A protein surface that mixes hydrophobic side chains, charged groups and exposed backbone poses a chemical problem: a binder must cover the nonpolar parts without leaving the polar ones short of partners. The site considered here, formed mainly by helices and a short strand, belonged to a toxin from an Oceanospirillales bacterium, and the binder was a nanobody.

The target sequence, possibly a single domain of the toxin: MPSFKPIRIADPATRDLQAIAEYTASEWGVKQKESYLNLIKQSFKSLSRSGNIGKKRDEIASELYSYSVKKHVVFFRETKKEFLIIRVLHTRMDMEKQF

The starting nanobody: QVQLVESGGGSVQAGGSLRLSCAASGNTRRIFSMGWFRQAPGKEREGVAALYKILGMTYYADSVKGRFTVSLDNAKNTVYLQMNSLKPEDTALYYCAAVNSGYGSSILSPSSYKYWGQGTQVTVSA

Predicted starting complex, target first:
């Protein structure tokens, strides 16, 4: 039986996701927005099921990890009980200025 | 302000099903999460099922997992709770709740929520 940690989404990450949804819908339509958000959702599920697959990002903040999904980078921390999604930032952003 | 109105409660025999609805109105665009809570007489209010509005990721109390399904219709701003395989222990006043911002609390914790409906009674007879 597989073991996993649940995903919790921090308020800043929720705001990031809302901005991605609005931009994607504006630029490519509702169907593309739904498809793109689903890719991000599936990446969260993969993290939950497979364990910490992220790259350590201590140069940004202590205990911070990240992985990429298409044009975005998911930043998270792992606790004893959960994965906390902290930010979802576009790959072209200056990541250090975003924290 | 967010207003929440529950419906769909009632009486059913054990093993039966009910579907609860919670229509949200007012400033709903900024809702962060929505959920269902219940309170039996003499007990504390407890989380049953909840979701983050963005992405629709769902969470369930262990006691209802596999039997209850929470879902959201964004077009109607309505959250649902499909309750299957009901047991007498599910008898309670069921509340819909929402919050328009929140951090640091569990999505199934009543203390995480600001807006509450008045509740709809569910009674499951043996």
């Amino acid at each position: 039986m597989p073991s996993f940690k649940p995903i919790r989404i921090a308020d800043p990450a929720t705001r990031d996701l809302q901005a991605i949804a609005e931009y994607t819908a504006s630029e490519w339509g509702v169907k593309q927005k739904e498809s793109y958000l689903n890719l991000i959702k599936q990446s969260f599920k993969s993290l939950s099921r497979s364990g910490n697959i992220g790259k350590k990002r201590d140069e940004i903040a202590s205990e911070l990890y990240s992985y990429s999904v298409k044009k975005h980078v998911v930043f998270f921390r792992e606790t004893k009980k959960e994965f906390l999604i902290i930010r979802v930032l576009h790959t072209r952003m200056d990541m250090e200025k975003q924290f | 302000q967010v207003q929440l109105v529950e419906s769909g409660g009632g009486s059913v025999q054990a093993g039966g099903s009910l579907r609860l609805s919670c229509a949200a109105s007012g400033n709903t665009r900024r809702i962060f999460s929505m959920g269902w809570f219940r309170q039996a007489p003499g007990k504390e209010r407890e989380g049953v099922a909840a979701l983050y509005k963005i992405l629709g990721m769902t969470y369930y109390a262990d006691s209802v997992k596999g039997r209850f399904t929470v879902s959201l219709d964004n077009a109607k701003n309505t959250v649902y709770l499909q309750m299957n395989s009901l047991k007498p222990e599910d008898t309670a006043l069921y509340y819909c709740a929402a919050v328009n911002s929140g951090y640091g609390s569990s999505i199934l914790s009543p203390s995480s929520y600001k807006y509450w409906g008045q509740g709809t009674q569910v009674t499951v007879s043996a």

However reasonable they seem, the structures and binding effects described here were all computed, not measured. Residues are numbered sequentially along each chain, without an antibody numbering scheme. Each candidate was made by changing the working design, the best nanobody up to that point, and was compared with it.

## Candidate 1: F32K

In the nanobody's CDR1 loop, F32 rested against the target's T14. The change F32K was predicted to be beneficial and entered the working design. The lysine kept the T14 contact while adding a salt bridge to target D11 and a hydrogen bond to the backbone of target I9. Nearby, binder Y52 gained packing against target R8, and binder Y59 against target P6 and I7. Lysine probably suited this spot because its hydrocarbon stem could pack while its amino group reached polar partners that a phenyl ring could not satisfy.

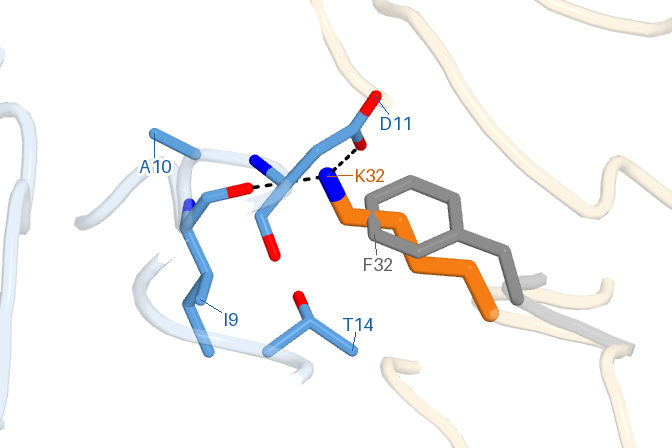
F32K, with the old side chain in gray, the new one in orange, and target I9, A10, D11 and T14 in blue. Only one of the repeated predictions is pictured each time, with dashes for its possible hydrogen bonds; some don't hold up in repeat predictions, and the text doesn't count them.

## Candidate 2: L55R

L55, in CDR2, lay among target L17, L37, K41 and F44, and its backbone hydrogen-bonded to K41. With L55R, predicted affinity fell sharply, and leucine was retained. The variant could not be placed reliably on the target. A likely cause was the cost of stripping water from a charged guanidinium group in a largely hydrophobic pocket.

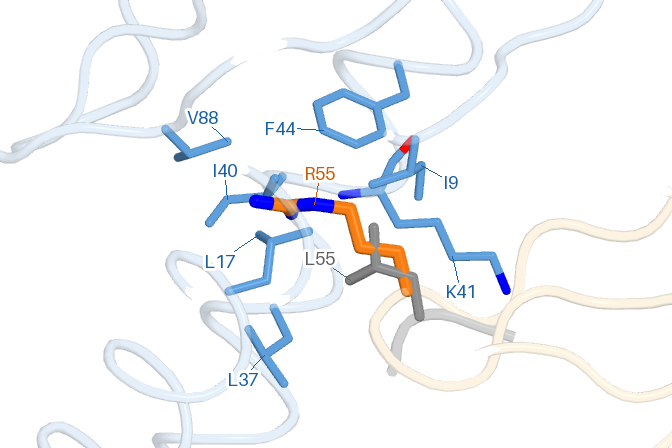
L55R overlaid on the earlier pose, among target residues including L17, L37, K41 and F44.

## Candidate 3: Y52D

Y52D replaced a CDR2 tyrosine that lay against target R8 and I9 and hydrogen-bonded to the I9 backbone. This candidate scored far below the working design and was dropped. No dependable model of the complex emerged, but aspartate was presumably too short to reproduce the hydrogen bond and too polar to replace the ring.

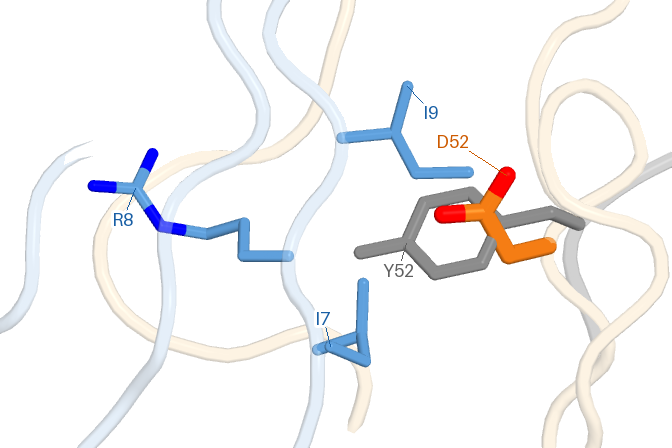
Y52D superimposed on the earlier pose, beside target I7, R8 and I9.

## Candidate 4: S101N

S101, in CDR3, only grazed target D11. S101N was predicted to be neutral, so serine stayed. Asparagine made equally little contact, suggesting that one small polar residue served about as well as another. A salt bridge appeared elsewhere, between binder R29 and target E22, without a net predicted gain.

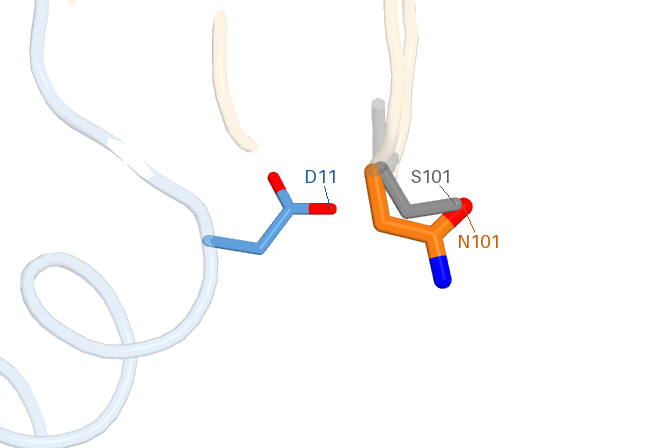
S101N next to target D11.

## Candidate 5: M57Q

The CDR2 residue M57 covered target I7, K41 and F44. M57Q brought a large predicted loss and was not kept. Glutamine still touched K41 but lost I7 and F44. Because the two side chains are similar in length, the loss probably reflected polarity, an amide being a poor partner for these hydrocarbon groups.

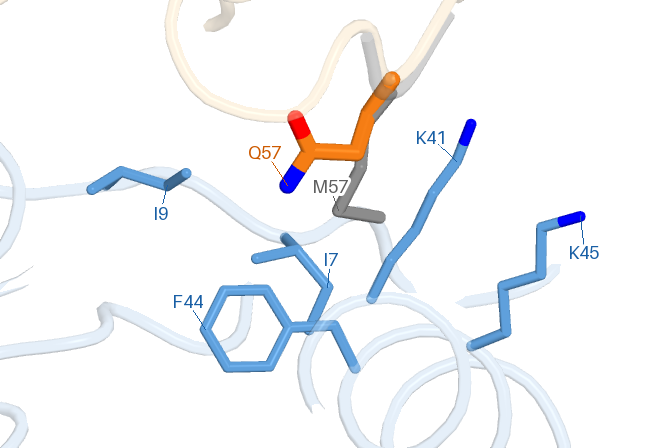
M57Q with target I7, I9, K41, F44 and K45.

## Candidate 6: I54P

I54P altered a CDR2 residue that leaned on L17 and Q18 in a target helix. Predicted affinity was much lower, and isoleucine remained. The binding geometry was too uncertain to interpret. Proline restricts the backbone and lacks an amide hydrogen, so it may have distorted the loop as well as removing packing surface.

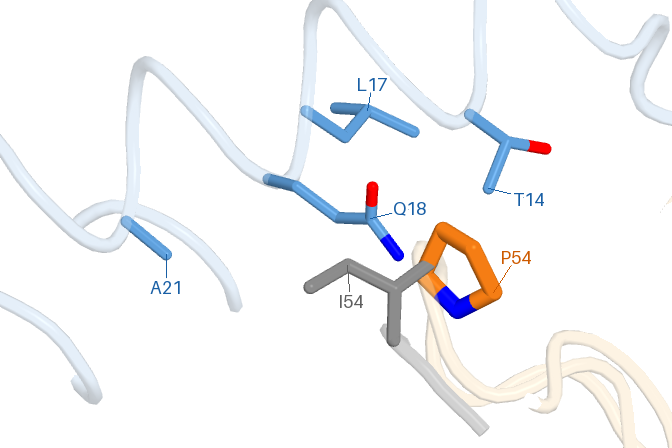
I54P laid onto the earlier pose, facing target T14, L17, Q18 and A21.

## Candidate 7: K32Q

Binder K32 paired with target D11, hydrogen-bonded to the I9 backbone and lay against T14. K32Q was predicted to be deleterious, and lysine stayed. Glutamine preserved only the T14 packing, and a new hydrogen bond from the backbone of binder G56 to target K41 did not compensate. With both phenylalanine and glutamine scoring below lysine, positive charge and reach seemed to matter more than polarity alone.

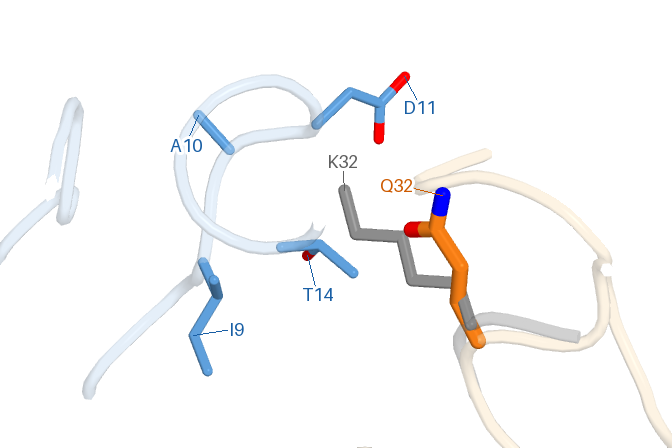
K32Q near target I9, A10, D11 and T14.

## Candidate 8: Y52F+L55G

Y52F+L55G removed the hydroxyl from the tyrosine beside target R8 and I9, together with the leucine side chain lodged among target L17, L37, K41 and F44. Predicted affinity fell steeply, and neither change was adopted. No reliable complex was obtained. An emptied pocket or a lost hydrogen bond to I9 could have been responsible, and the pair did not distinguish between them.

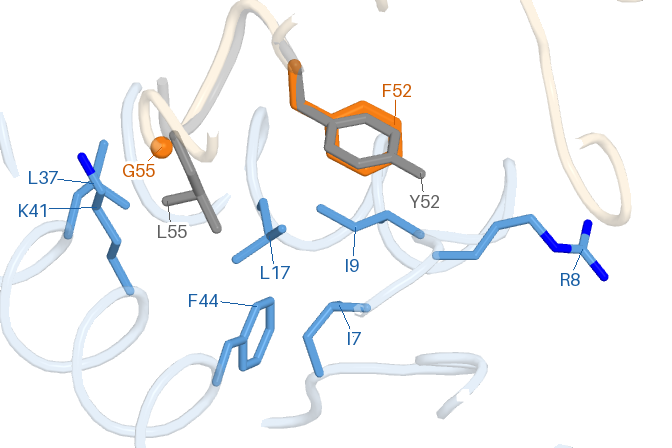
Y52F+L55G overlaid on the earlier pose, with target I7, R8, I9, L17, L37, K41 and F44.

## Candidate 9: G102L+S105G

In CDR3, the backbone of G102 hydrogen-bonded to target D11, while S105 just brushed target R8. G102L+S105G scored above the working design and replaced it. L102 kept the backbone bond, and G105 remained marginal to R8.

The differences lay elsewhere. Binder K32 gained a hydrogen bond to target T14, the backbone of binder Y103 bonded to target D11, and binder R29 formed a salt bridge with target E22. Binder Y52 and Y59 lost their packing on target R8 and P6, respectively. Moving the flexible glycine along the loop may have let CDR3 settle more favorably, although neither change could be credited alone.

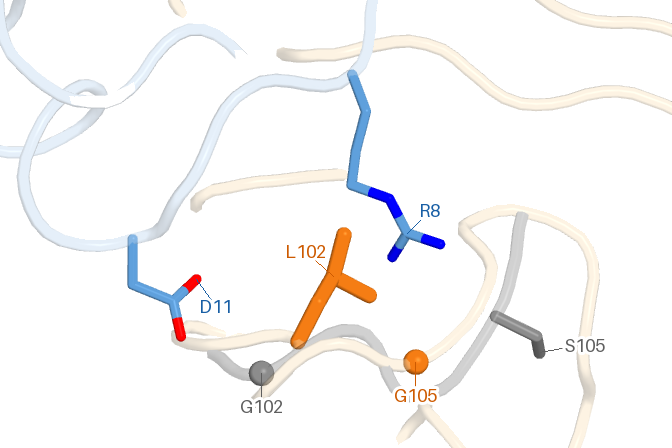
G102L+S105G beside target R8 and D11.

## Candidate 10: Y52R

Binder Y52 now lay against target I9 and still bonded to its backbone. Y52R was predicted to be strongly deleterious and was set aside. The model gave no trustworthy binding arrangement. Repulsion from target R8 was conceivable, but since aspartate had also fared badly, loss of the tyrosine's fit was the simpler explanation.

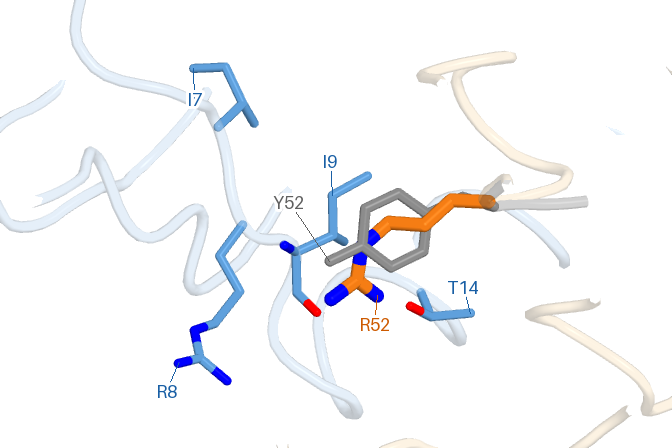
Y52R placed on the earlier pose, with target I7, R8, I9 and T14.

## Candidate 11: L55K

L55K put lysine in place of the leucine surrounded by target L17, L37, K41 and F44. A large predicted loss followed, leaving the working design unchanged. As with arginine, the nanobody could not be positioned with confidence. Both results suggested that a positive charge was unwelcome among these nonpolar groups and close to the target's own K41.

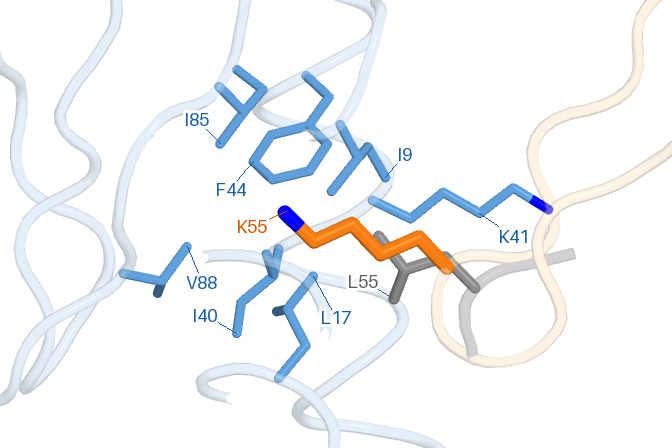
L55K superimposed on the earlier pose, among target residues including L17, I40, K41 and F44.

## Candidate 12: K32S+L102G

K32S+L102G shortened the lysine that engaged target I9, D11 and T14, and restored glycine where the CDR3 backbone bonded to D11. The pair scored far below the working design and was discarded. G102 kept its bond and binder Y59 regained contact with target P6, but S32 hardly reached T14 and lost the other partners. The missing lysine interactions were a plausible cause, given K32Q, though the reversion may have contributed.

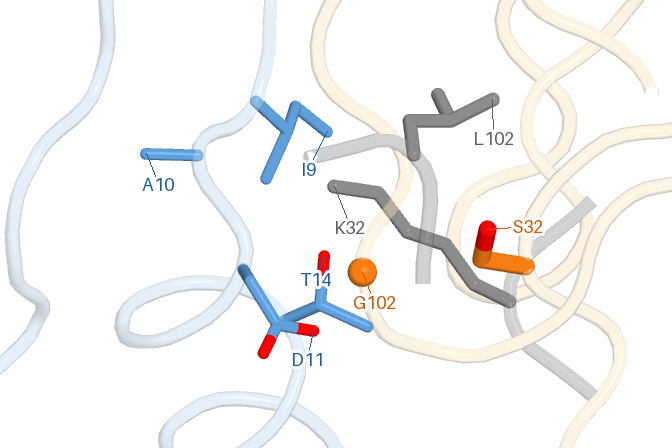
K32S+L102G with target I9, A10, D11 and T14.

## Candidate 13: L102G+G104K

Within CDR3, L102 bonded through its backbone to target D11, and G104 made only glancing contact with target R8. Predicted affinity was much lower with L102G+G104K, so neither was carried forward. Those local contacts persisted, and binder Y52 and Y59 regained packing on target R8 and P6. However, the hydrogen bonds from binder K32 to target T14 and from binder Y103 to target D11 disappeared. Either change might have shifted the loop, and K104 also brought a positive charge near R8.

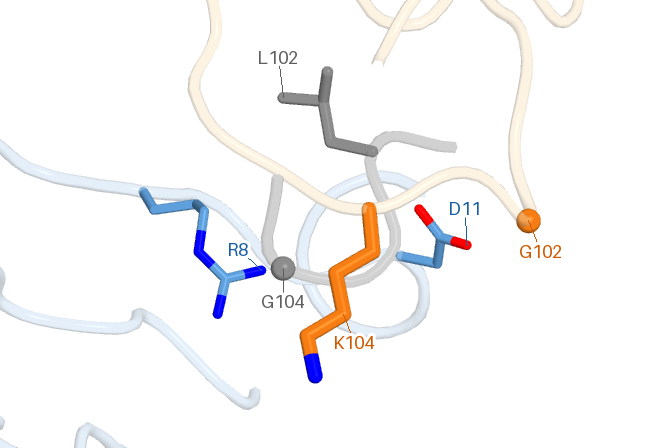
L102G+G104K near target R8 and D11, with the earlier binder laid onto the new pose.

## Candidate 14: Y52R+L102Y

Y52R+L102Y exchanged the tyrosine that held target I9 and the leucine whose backbone bonded to target D11. The combination was predicted to be highly deleterious and was rejected. Its contacts could not be assigned reliably. Y52R alone had caused a large predicted loss, so little could be inferred about tyrosine at position 102.

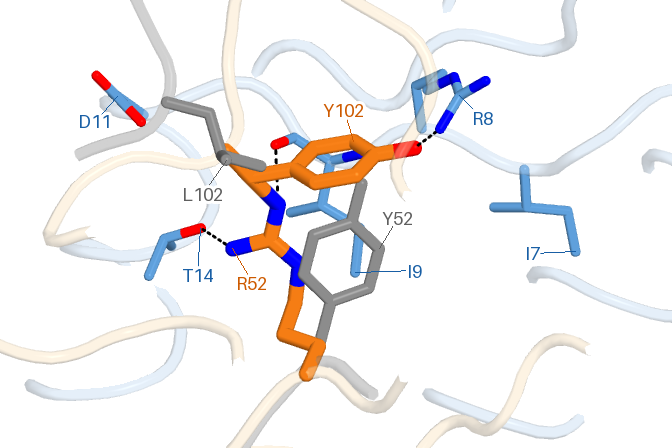
Y52R+L102Y with target I7, R8, I9, D11 and T14.

## Candidate 15: R29H

R29, in CDR1, formed a salt bridge with target E22. Predicted affinity fell with R29H, and arginine was kept. Histidine lost the bridge and merely skimmed target Q18, probably because it is shorter and mostly uncharged at neutral pH. The ion pair thus seemed useful here, although its appearance with S101N had brought no net benefit.

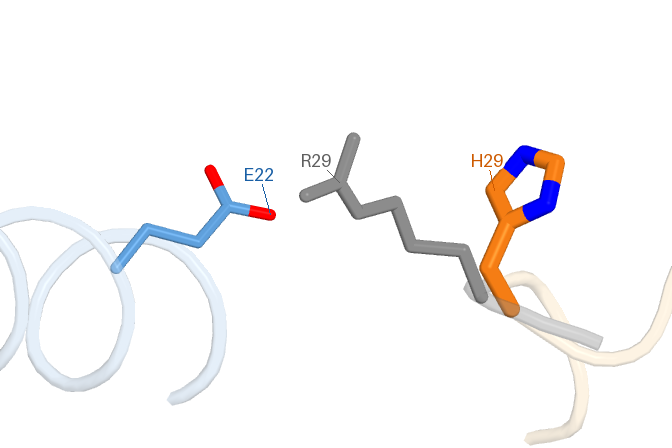
R29H beside target E22.

## Candidate 16: M57F

M57F replaced the CDR2 methionine lying across target I7, K41 and F44. Predicted affinity rose, and this candidate became the working design. Phenylalanine retained those contacts and extended to target K45. Hydrogen bonds also appeared between the backbone of binder I31 and target Q18, and between binder S101 and target R15. The order of preference, phenylalanine over methionine over glutamine, suggested that this patch rewarded a broad nonpolar surface.

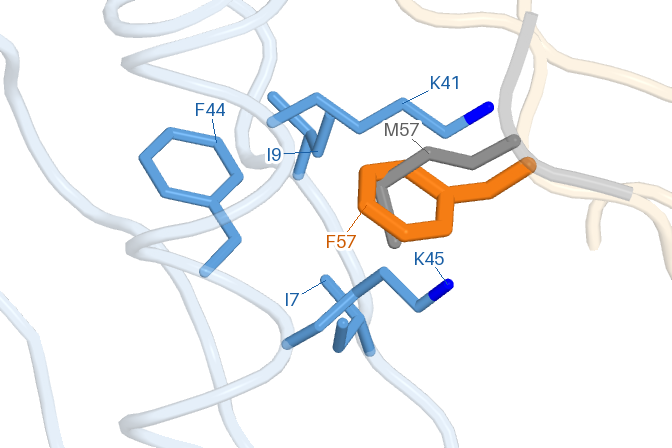
M57F against target I7, I9, K41, F44 and K45.

## Candidate 17: Y52D

With F57 in place, Y52D again replaced the tyrosine that contacted target I9 and bonded to its backbone. The result was a large predicted loss, and tyrosine stayed. Once more no credible binding mode was found, implying that better packing at position 57 could not make up for the tyrosine's hold on the strand.

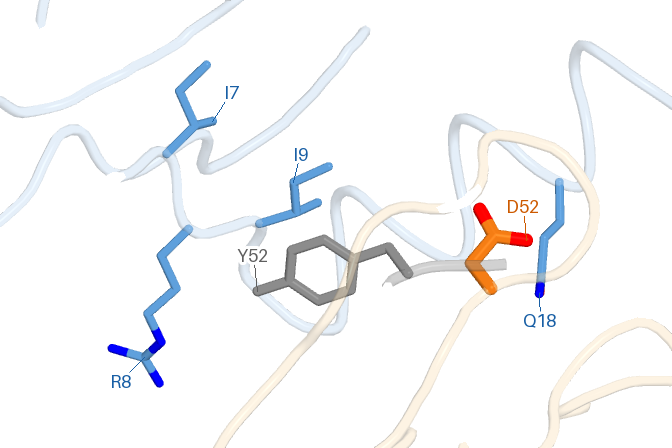
Y52D overlaid on the earlier pose, with target I7, R8, I9 and Q18.

## The final design and the target's preferences

The best design was candidate 16, which carried F32K+M57F+G102L+S105G. It scored far above the starting nanobody, and its interface was modelled with confidence.

Its sequence: QVQLVESGGGSVQAGGSLRLSCAASGNTRRIKSMGWFRQAPGKEREGVAALYKILGFTYYADSVKGRFTVSLDNAKNTVYLQMNSLKPEDTALYYCAAVNSLYGGSILSPSSYKYWGQGTQVTVSA

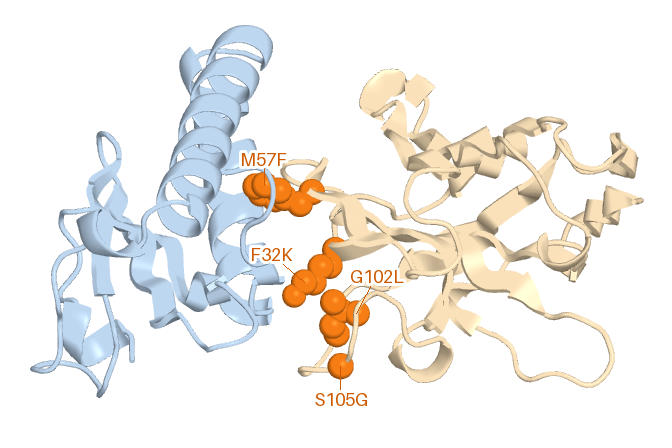
The whole final complex, with the target in pale blue, the binder in pale orange, and side chains that differ from the start as orange spheres.

The predictions favored a hydrophobic center supplied by CDR2: leucine at 55 among target L17, L37, K41 and F44, phenylalanine at 57 across target I7, K41, F44 and K45, and isoleucine at 54 against target L17 and Q18. Along the target strand, they favored tyrosine at 52, which combined packing with a hydrogen bond to the I9 backbone. Binder Y59 bonded to the backbone of target I7 but was never varied.

Around this center, the predictions favored long, positively charged side chains facing the target's acids, with lysine at 32 for D11 and arginine at 29 for E22. CDR3 engaged D11 through its backbone and scored best with L102 and G105 together. The changes to avoid, by these predictions, were a charged residue at 52, a positive charge at 55, a polar amide at 57, proline at 54, and loss of the basic side chains at 29 and 32.